Substitutions in a minibinder against Nocardia RNA polymerase subunit beta

The starting design was a 71-residue, three-helix minibinder that sat with its first and third helices and nearby loops against DNA-directed RNA polymerase subunit beta from Nocardia. The target sequence may be just one domain of that protein. All structures and binding changes were computed, not measured in the lab.

Target sequence: MSIDCAAYGIQQTPGRETHFSATRSAASTRYVGTYRSDHGLPAEIDPATGRVAIRAGAIVGFMVPAALGARLRAALERAGEGGGPILAHTRSQTWTFLAQRDSSTDDITARTRRWWRARVSVLTANALIGLPCAGTIDAGRRVWIVAPHSCLRPATSTVIAALDEILSEGMAQ

Starting design: SPLTDDEYDEKLDEIYELGERVFDAEPSVEIAETVQRIVGDFVRLGEFNTAATAAIALELLEEAREIARAA

The predicted pose of the binder on its target:
């Protein structure tokens, strides 16, 4: 049992339900610490569900179907941007590429309709991106295709360019 | 209650189809209510990626509600 329950007690609001936060957060607290310290992923424990997630913002999530994800991963590798974190949401067969926000992030709005038709969704503002967390109810629901092993991530502009290329090839039919 | 894999896939397909209809200017109260329900269901299940996709469609539905109200 973690002795650091005082940090959670300080964060509690009187009269709110928090009776299972300590047990739920034992593994979750360890994962949050690792994601923050080792990988520059600003993980939080979502209070409504107890799950480990980041909020999109400085990190942008490119959600794509798994088959398109394999093509996007290959394109990023060709561009010298391989090895960035890629997670799978196993039930939806969706891969999420974590990218570093840059000024090109503002260009995503113009692409939303075209990308939506390819089932590409981009998380840029406060949306939650769930992270793998073994030893919790989320084990097996989210897995790393490419695990983070540093703080390095491709720039958003690089991912946008790769997606444009891939989806332009499909549309050329 | 947990969804079967087939039910999950059908709801995910529904999200993408609803967004297509909004982009094609087919807004309705029924679409808005459907998306709100789907967002809530996936948030409760901890399926944040799918909930986030549905939330993008919900923002588009706010535009659709404005169009329907103006009609």
């Amino acid at each position: 049992m973690s002795i650091d329950c005082a940090a959670y007690g300080i964060q509690q609001t009187p009269g709110r339900e928090t009776h299972f936060s300590a047990t739920r957060s034992a593994a979750s607290t360890r994962y949050v610490g690792t994601y923050r310290s080792d990988h520059g992923l600003p993980a939080e424990i979502d209070p409504a569900t107890g799950r480990v997630a980041i909020r999109a913002g400085a990190i942008v999530g490119f959600m794509v179907p798994a088959a398109l994800g394999a093509r996007l991963r290959a394109a990023l590798e060709r561009a010298g941007e391989g090895g960035g974190p890629i997670l799978a949401h196993t039930r939806s067969q969706t891969w999420t590429f974590l990218a570093q926000r840059d000024s090109s992030t503002d260009d995503i709005t113009a692409r939303t309709r075209r990308w939506w038709r390819a089932r590409v969704s981009v998380l840029t503002a406060n949306a939650l991106i769930g992270l793998p967390c073994a030893g919790t109810i989320d084990a097996g629901r989210r897995v790393w295709i490419v695990a983070p092993h540093s703080c390095l991530r491709p720039a958003t502009s690089t991912v946008i360019a790769a997606l444009d290329e891939i989806l332009s090839e499909g549309m050329a039919q | 209650s947990p969804l079967t894999d087939d039910e999950y896939d059908e709801k995910l397909d529904e999200i993408y189809e609803l967004g297509e209809r909004v982009f094609d200017a087919e807004p309705s109260v029924e679409i808005a209510e459907t998306v709100q329900r789907i967002v809530g269901d996936f948030v409760r299940l901890g399926e944040f990626n799918t909930a986030a996709t549905a939330a993008i469609a919900l923002e588009l539905l706010e535009e659709a509600r404005e169009i329907a109200r103006a009609a």

The binder's I15, Y16, F23, T53, I56 and A57 gathered around the target's W116. Its acidic D5, D13, E20 and E47 formed salt bridges with the target's R91, R119, R117 and R141, respectively. In the loop before helix 3, binder F48 lay against a patch including target R51 and L128, and binder N49 against target M63 and H89.

Following substitution of G to A at position 19 and E to F at position 47, the target was predicted to be bound worse than by the starting design. G19 in helix 1 had grazed target W116, and the loop residue E47 had paired with target R141. Phenylalanine cannot make that salt bridge, but the mutant could not be placed reliably, so the cause remained uncertain.

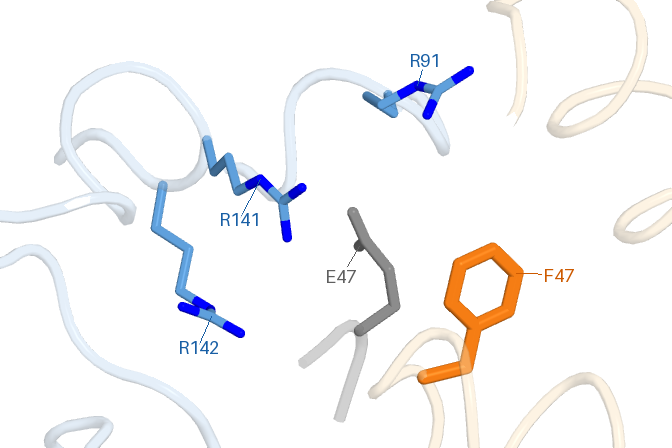
E to F at position 47, overlaid on the earlier pose, with the old side chain gray, the new one orange and target R91, R141 and R142 blue. Here and below, any dashes link polar atoms that lie close in one sampled model; the text follows the consensus of the predictions, so the two can differ.

For the mutant with Y to V at position 16 and E to W at position 47, predicted affinity went down. Y16 in helix 1 had rested against target W116 and R119. Valine has much less reach, and tryptophan offers target R141 no opposite charge, although no dependable model of the complex emerged to support either explanation.

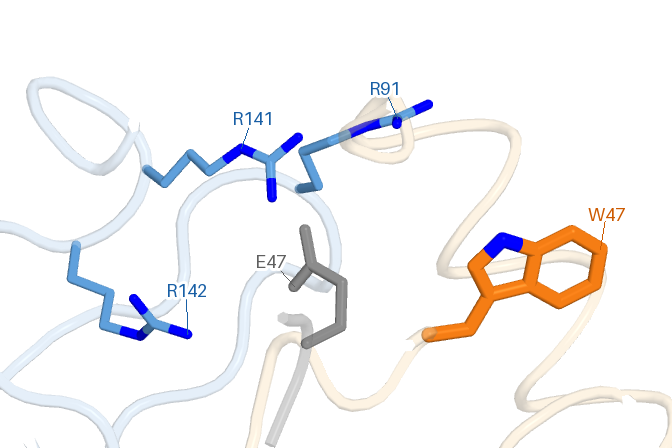
E to W at position 47, overlaid on the earlier pose beside target R91, R141 and R142.

With Y to Q at position 16 and A to W at position 57, modelled engagement of the target waned. Both original residues had touched target W116, from helices 1 and 3. Losing the ring at one position or adding bulk at the other may have spoiled that fit, but the mutant's placement was too uncertain to tell.

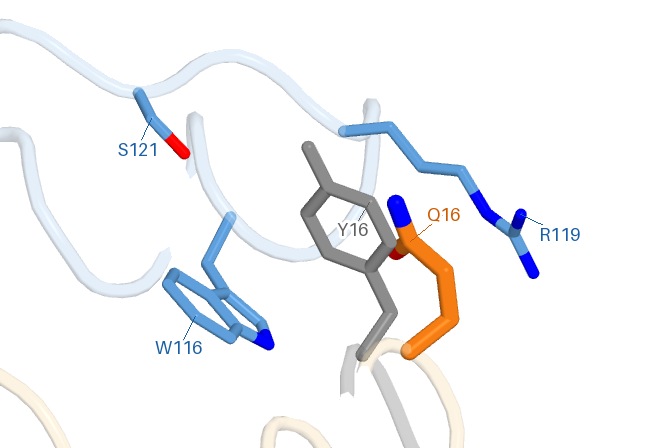
Y to Q at position 16, overlaid on the earlier pose beside target W116, R119 and S121.

After V to A at position 39 and L to D at position 45, both in helix 2, the target was predicted to be bound better than by the starting design. D45 kept the backbone hydrogen bond to target R141 and added a salt bridge with target R91, while binder Y16 gained a hydrogen bond to target S121. Position 39 made no consistent contact before or after. An acid plausibly suited these arginines better than leucine, though neither substitution was tried alone. Both were carried forward.

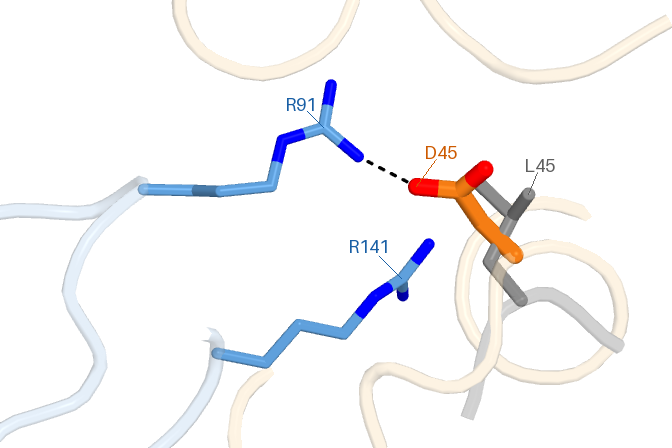
L to D at position 45, with target R91 and R141.

For Y to L at binder position 8, predicted affinity stayed about level. Leucine in helix 1 lay against target R91 and S92 as tyrosine had, suggesting that this contact did not need a ring. Hydrogen bonds from binder T4 to target R91 and from binder N49 to target G130 disappeared at little apparent cost. The substitution was not kept.

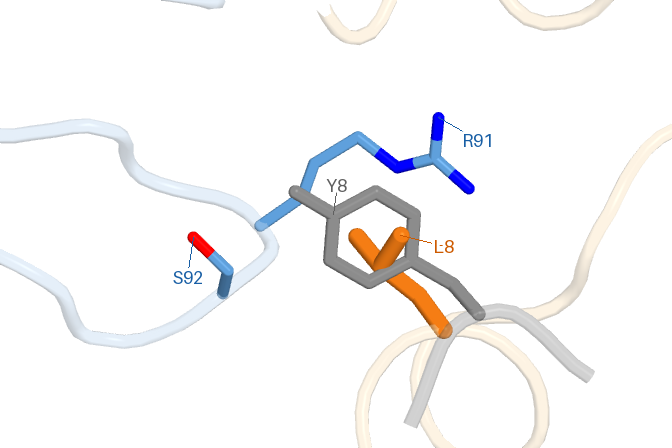
Y to L at position 8, with target R91 and S92.

In the mutant with I to V at position 15 and A to Q at position 57, computed engagement weakened. Both positions still touched target W116, but binder Y16 lost its hydrogen bond to target S121. A smaller side chain in helix 1 and a larger, polar one in helix 3 may have fitted the indole less well.

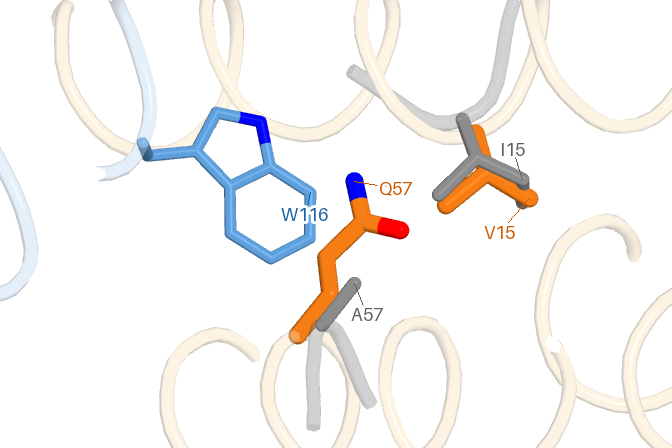
I to V at position 15 and A to Q at position 57, with target W116.

Following N to L at position 49, the target was expected to be bound worse than by the best design so far. Leucine still met target M63 and H89, but could not reproduce asparagine's hydrogen bonds to H89 and the backbone of target G130. Binder D45 also lost its backbone bond to target R141. In this pose the loop site appeared to favor a polar side chain.

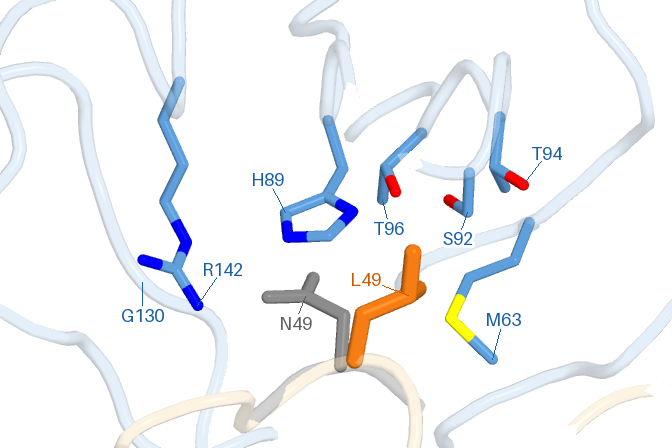
N to L at position 49, with target residues including M63, H89 and G130.

With E to Q at position 47, predicted affinity fell. The salt bridge to target R141 gave way to a hydrogen bond with target H89. Glutamine is nearly the same size as glutamate but neutral, so this single substitution suggested that the charge mattered.

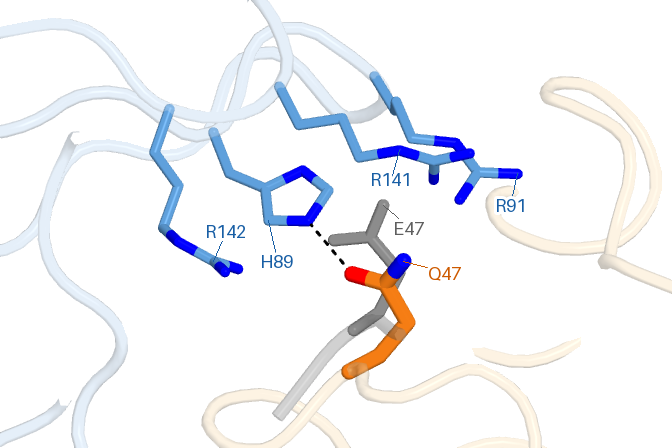
E to Q at position 47, with target H89, R91, R141 and R142.

For the mutant with A to K at position 32 and F to E at position 48, modelled engagement intensified. F48 had covered target D46, T49, R51, A53 and L128. Glutamate kept only L128 of these, but bonded to the backbone of target G130 and formed a salt bridge with target R142. Binder E47 also settled against target R91, while binder N49 lost its bond to G130 and binder A52 left target L123. K32 in helix 2 had no lasting contact, so E48 seemed the likelier contributor, though it was not isolated. Both substitutions were carried forward.

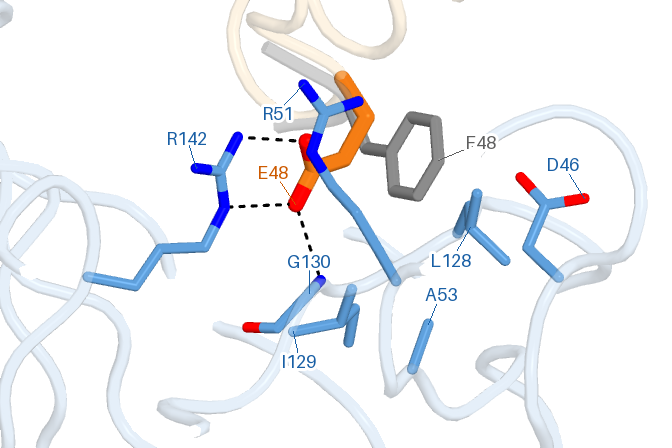
F to E at position 48, with target residues including R51, L128, G130 and R142.

After L to F at position 3 and D to M at position 13, the target was predicted to be bound less well than by the best design so far. Near the binder's N terminus, a backbone hydrogen bond to target R91 dwindled to a glancing contact, as did the helix 1 salt bridge to target R119. The binder shifted, and its D24 lost a salt bridge with target R113. Contacts gained elsewhere apparently did not compensate.

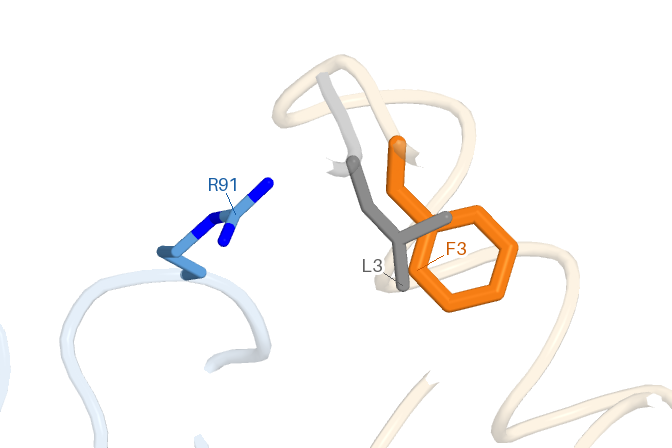
L to F at position 3 beside target R91, with the old binder overlaid on the new pose.

For E to D at position 47, computed affinity dropped. Glutamate had touched target R91 and paired with target R141, whereas aspartate hydrogen-bonded to target H89 in a shifted pose. The charge was the same but the side chain one carbon shorter, implying that reach mattered too.

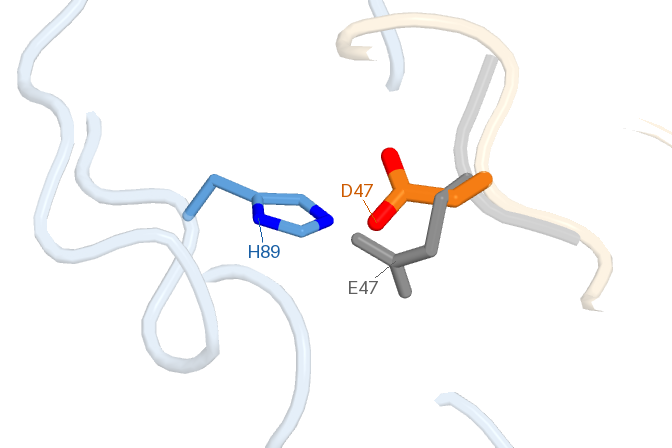
E to D at position 47 beside target H89, with the old binder overlaid on the new pose.

With F to W at position 23 and E to F at position 48, predicted engagement waned. W23 in helix 1 still lay against target T112, R113 and W116, but the backbone hydrogen bond to R113 was gone and the binder moved. F48 recovered its original patch at the expense of the bonds to target G130 and R142. Either the larger ring at 23 or the lost acid at 48 could have been responsible.

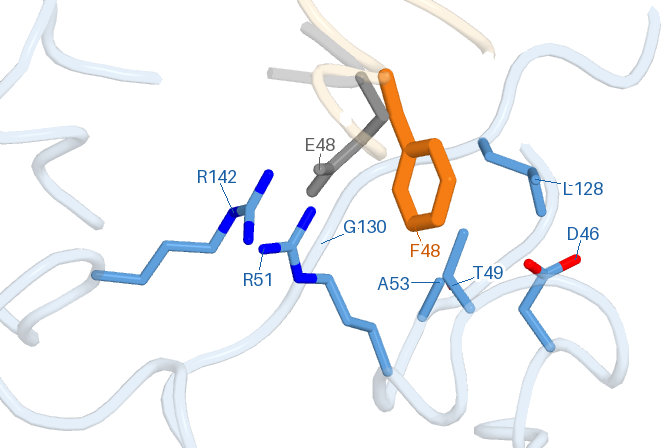
E to F at position 48, with target residues including D46, R51, L128 and R142.

Following E to Q at position 20 and E to F at position 48, the target was predicted to be bound far worse than by the best design so far. Q20 in helix 1 stayed against target R117 without the salt bridge, and F48 again gave up the pairing with target R142. As the pose shifted, binder D24 also parted from target R113. Losing charge pairs in separate parts of the interface may explain the size of the decline.

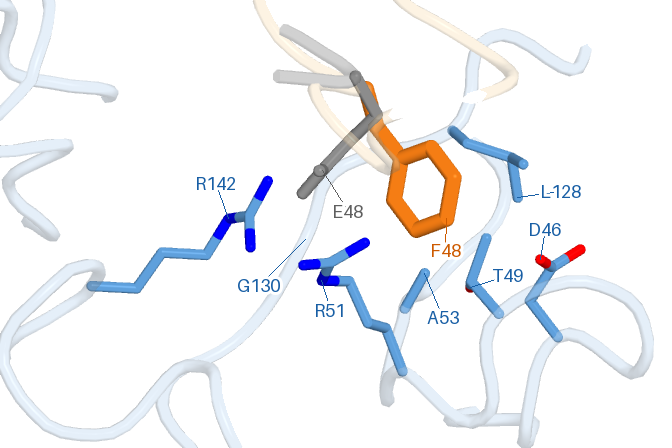
E to F at position 48, with target residues including A53, L128, G130 and R142.

For E to D at both positions 47 and 48, modelled affinity went down. The binder shifted, and D47 met target H89 instead of R91 and R141. D48 only brushed target R51 and R142, losing glutamate's salt bridge and its bond to target G130. Shorter acids again seemed unable to span the gap from this loop.

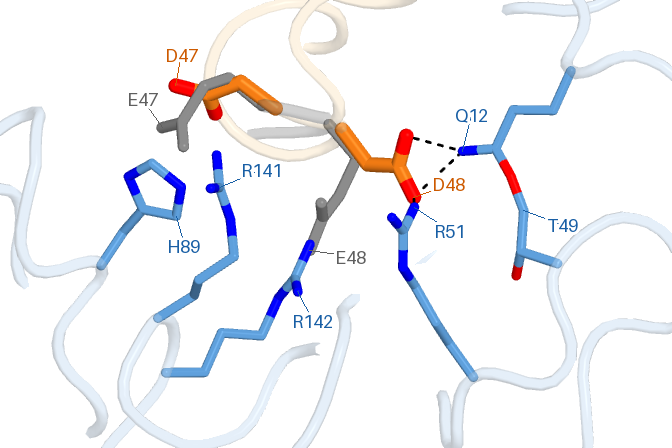
E to D at positions 47 and 48 near target R51, H89, R141 and R142, with the old binder overlaid on the new pose.

With F to M at position 23, predicted engagement intensified greatly. Methionine touched the same target residues, T112, R113 and W116, and the backbone bond to R113 was lost, so the local contacts alone did not explain the gain. The pose changed, however, bringing binder V29 against target T109 and letting binder K32 bond to the T109 backbone and rest on T112. A flexible side chain in place of a rigid ring may have allowed helix 2 to settle onto the target. This substitution was carried forward.

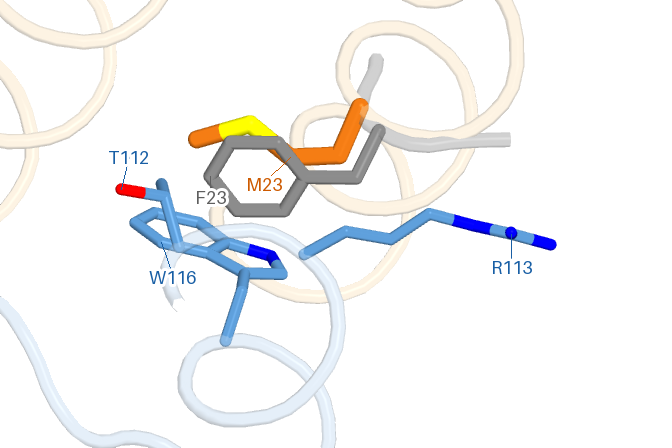
F to M at position 23 beside target T112, R113 and W116, with the old binder overlaid on the new pose.

After Y to R at position 16 and M to A at position 23, the target was expected to be bound far worse than by the best design so far. R16 left target W116 and put a positive charge close to target R119. A23 reached only target R113, losing T112 and W116. Charge repulsion and reduced packing around the tryptophan were both plausible causes.

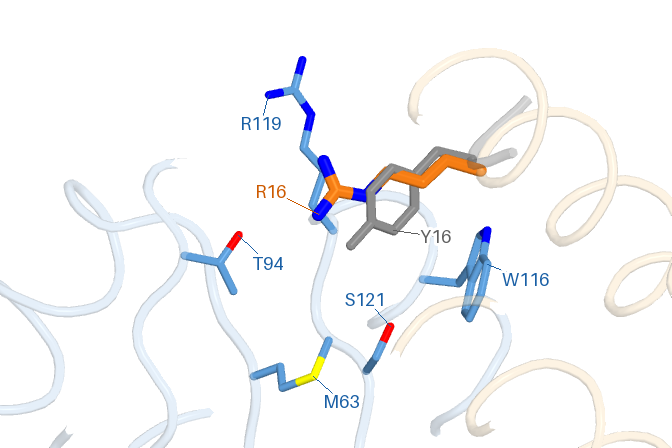
Y to R at position 16, with target residues including W116, R119 and S121.

For M to H at position 23 and R to Y at position 37, computed affinity fell sharply. H23 kept methionine's neighbors, and Y37 in helix 2 touched target A127 as arginine had. The binder nevertheless shifted, its Q36 leaving target W116 and its V43 and R44 changing partners. A rigid, polar ring may have suited position 23 poorly, but its effect could not be separated from that of Y37.

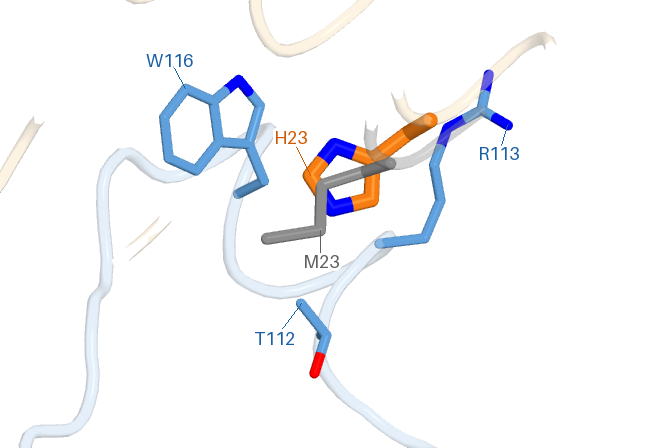
M to H at position 23, with target T112, R113 and W116.

With D to Y at position 41 and L to R at position 60, modelled engagement waned greatly. D41 in helix 2 had only skimmed target Y8 and L128, and tyrosine found no stable partner. L60 in helix 3 had made no regular contact, whereas arginine bonded to target T124 in a different pose. These contacts explained little, though replacing leucine with a charge may have disturbed the binder's own packing.

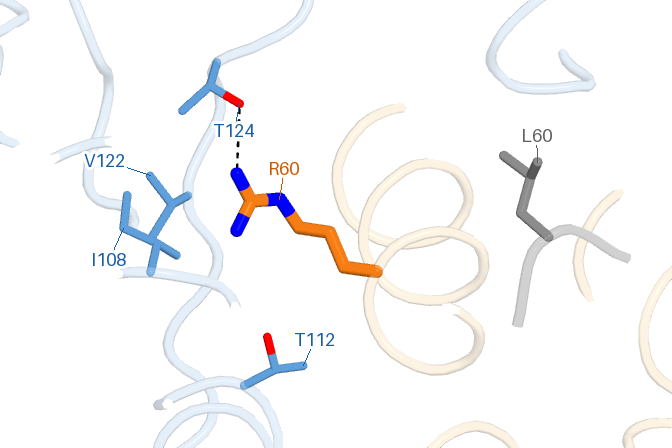
L to R at position 60 near target I108, T112, V122 and T124, with the old binder overlaid on the new pose.

The best design overall combined F to M at position 23, A to K at 32, V to A at 39, L to D at 45 and F to E at 48. It was predicted to bind far better than the starting design, with a confidently modelled interface in which helix 2 had replaced helix 3 against the target.

Final design: SPLTDDEYDEKLDEIYELGERVMDAEPSVEIKETVQRIAGDFVRDGEENTAATAAIALELLEEAREIARAA

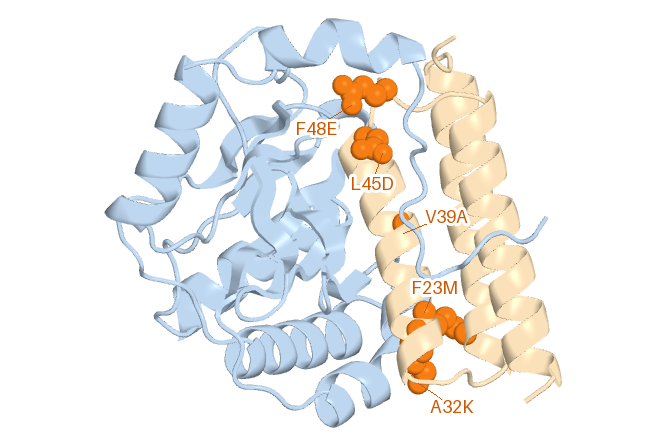
The final complex, with the target pale blue, the binder pale orange and side chains that differ from the start as orange spheres.

The predictions favored a binder that enclosed target W116 with uncharged side chains, finally Y16, M23, V35, Q36 and A39. Methionine at 23 gave the clearest single gain, and every mutant lacking tyrosine at 16 fared worse, though always alongside another substitution. Binder V29 and K32 extended the interface to target T109, and binder V43 covered target M63 and H89. Binder position 8 accepted tyrosine or leucine.

Around that center, the predictions favored acids facing the target's arginines: binder D5 at R91, D13 at R119, E20 at R117, D24 at R113 and R117, E47 at R141, and E48 at R142 or, in the final pose, R51. Glutamate's charge and length both appeared to count at 47, and possibly at 48. The predictions argued against neutralizing or shortening these loop acids and, in the earlier pose, against leucine at 49. On the weaker evidence of paired substitutions, they also disfavored removing the acids at 13 and 20, placing a positive charge at 16, or putting alanine, histidine or tryptophan at 23.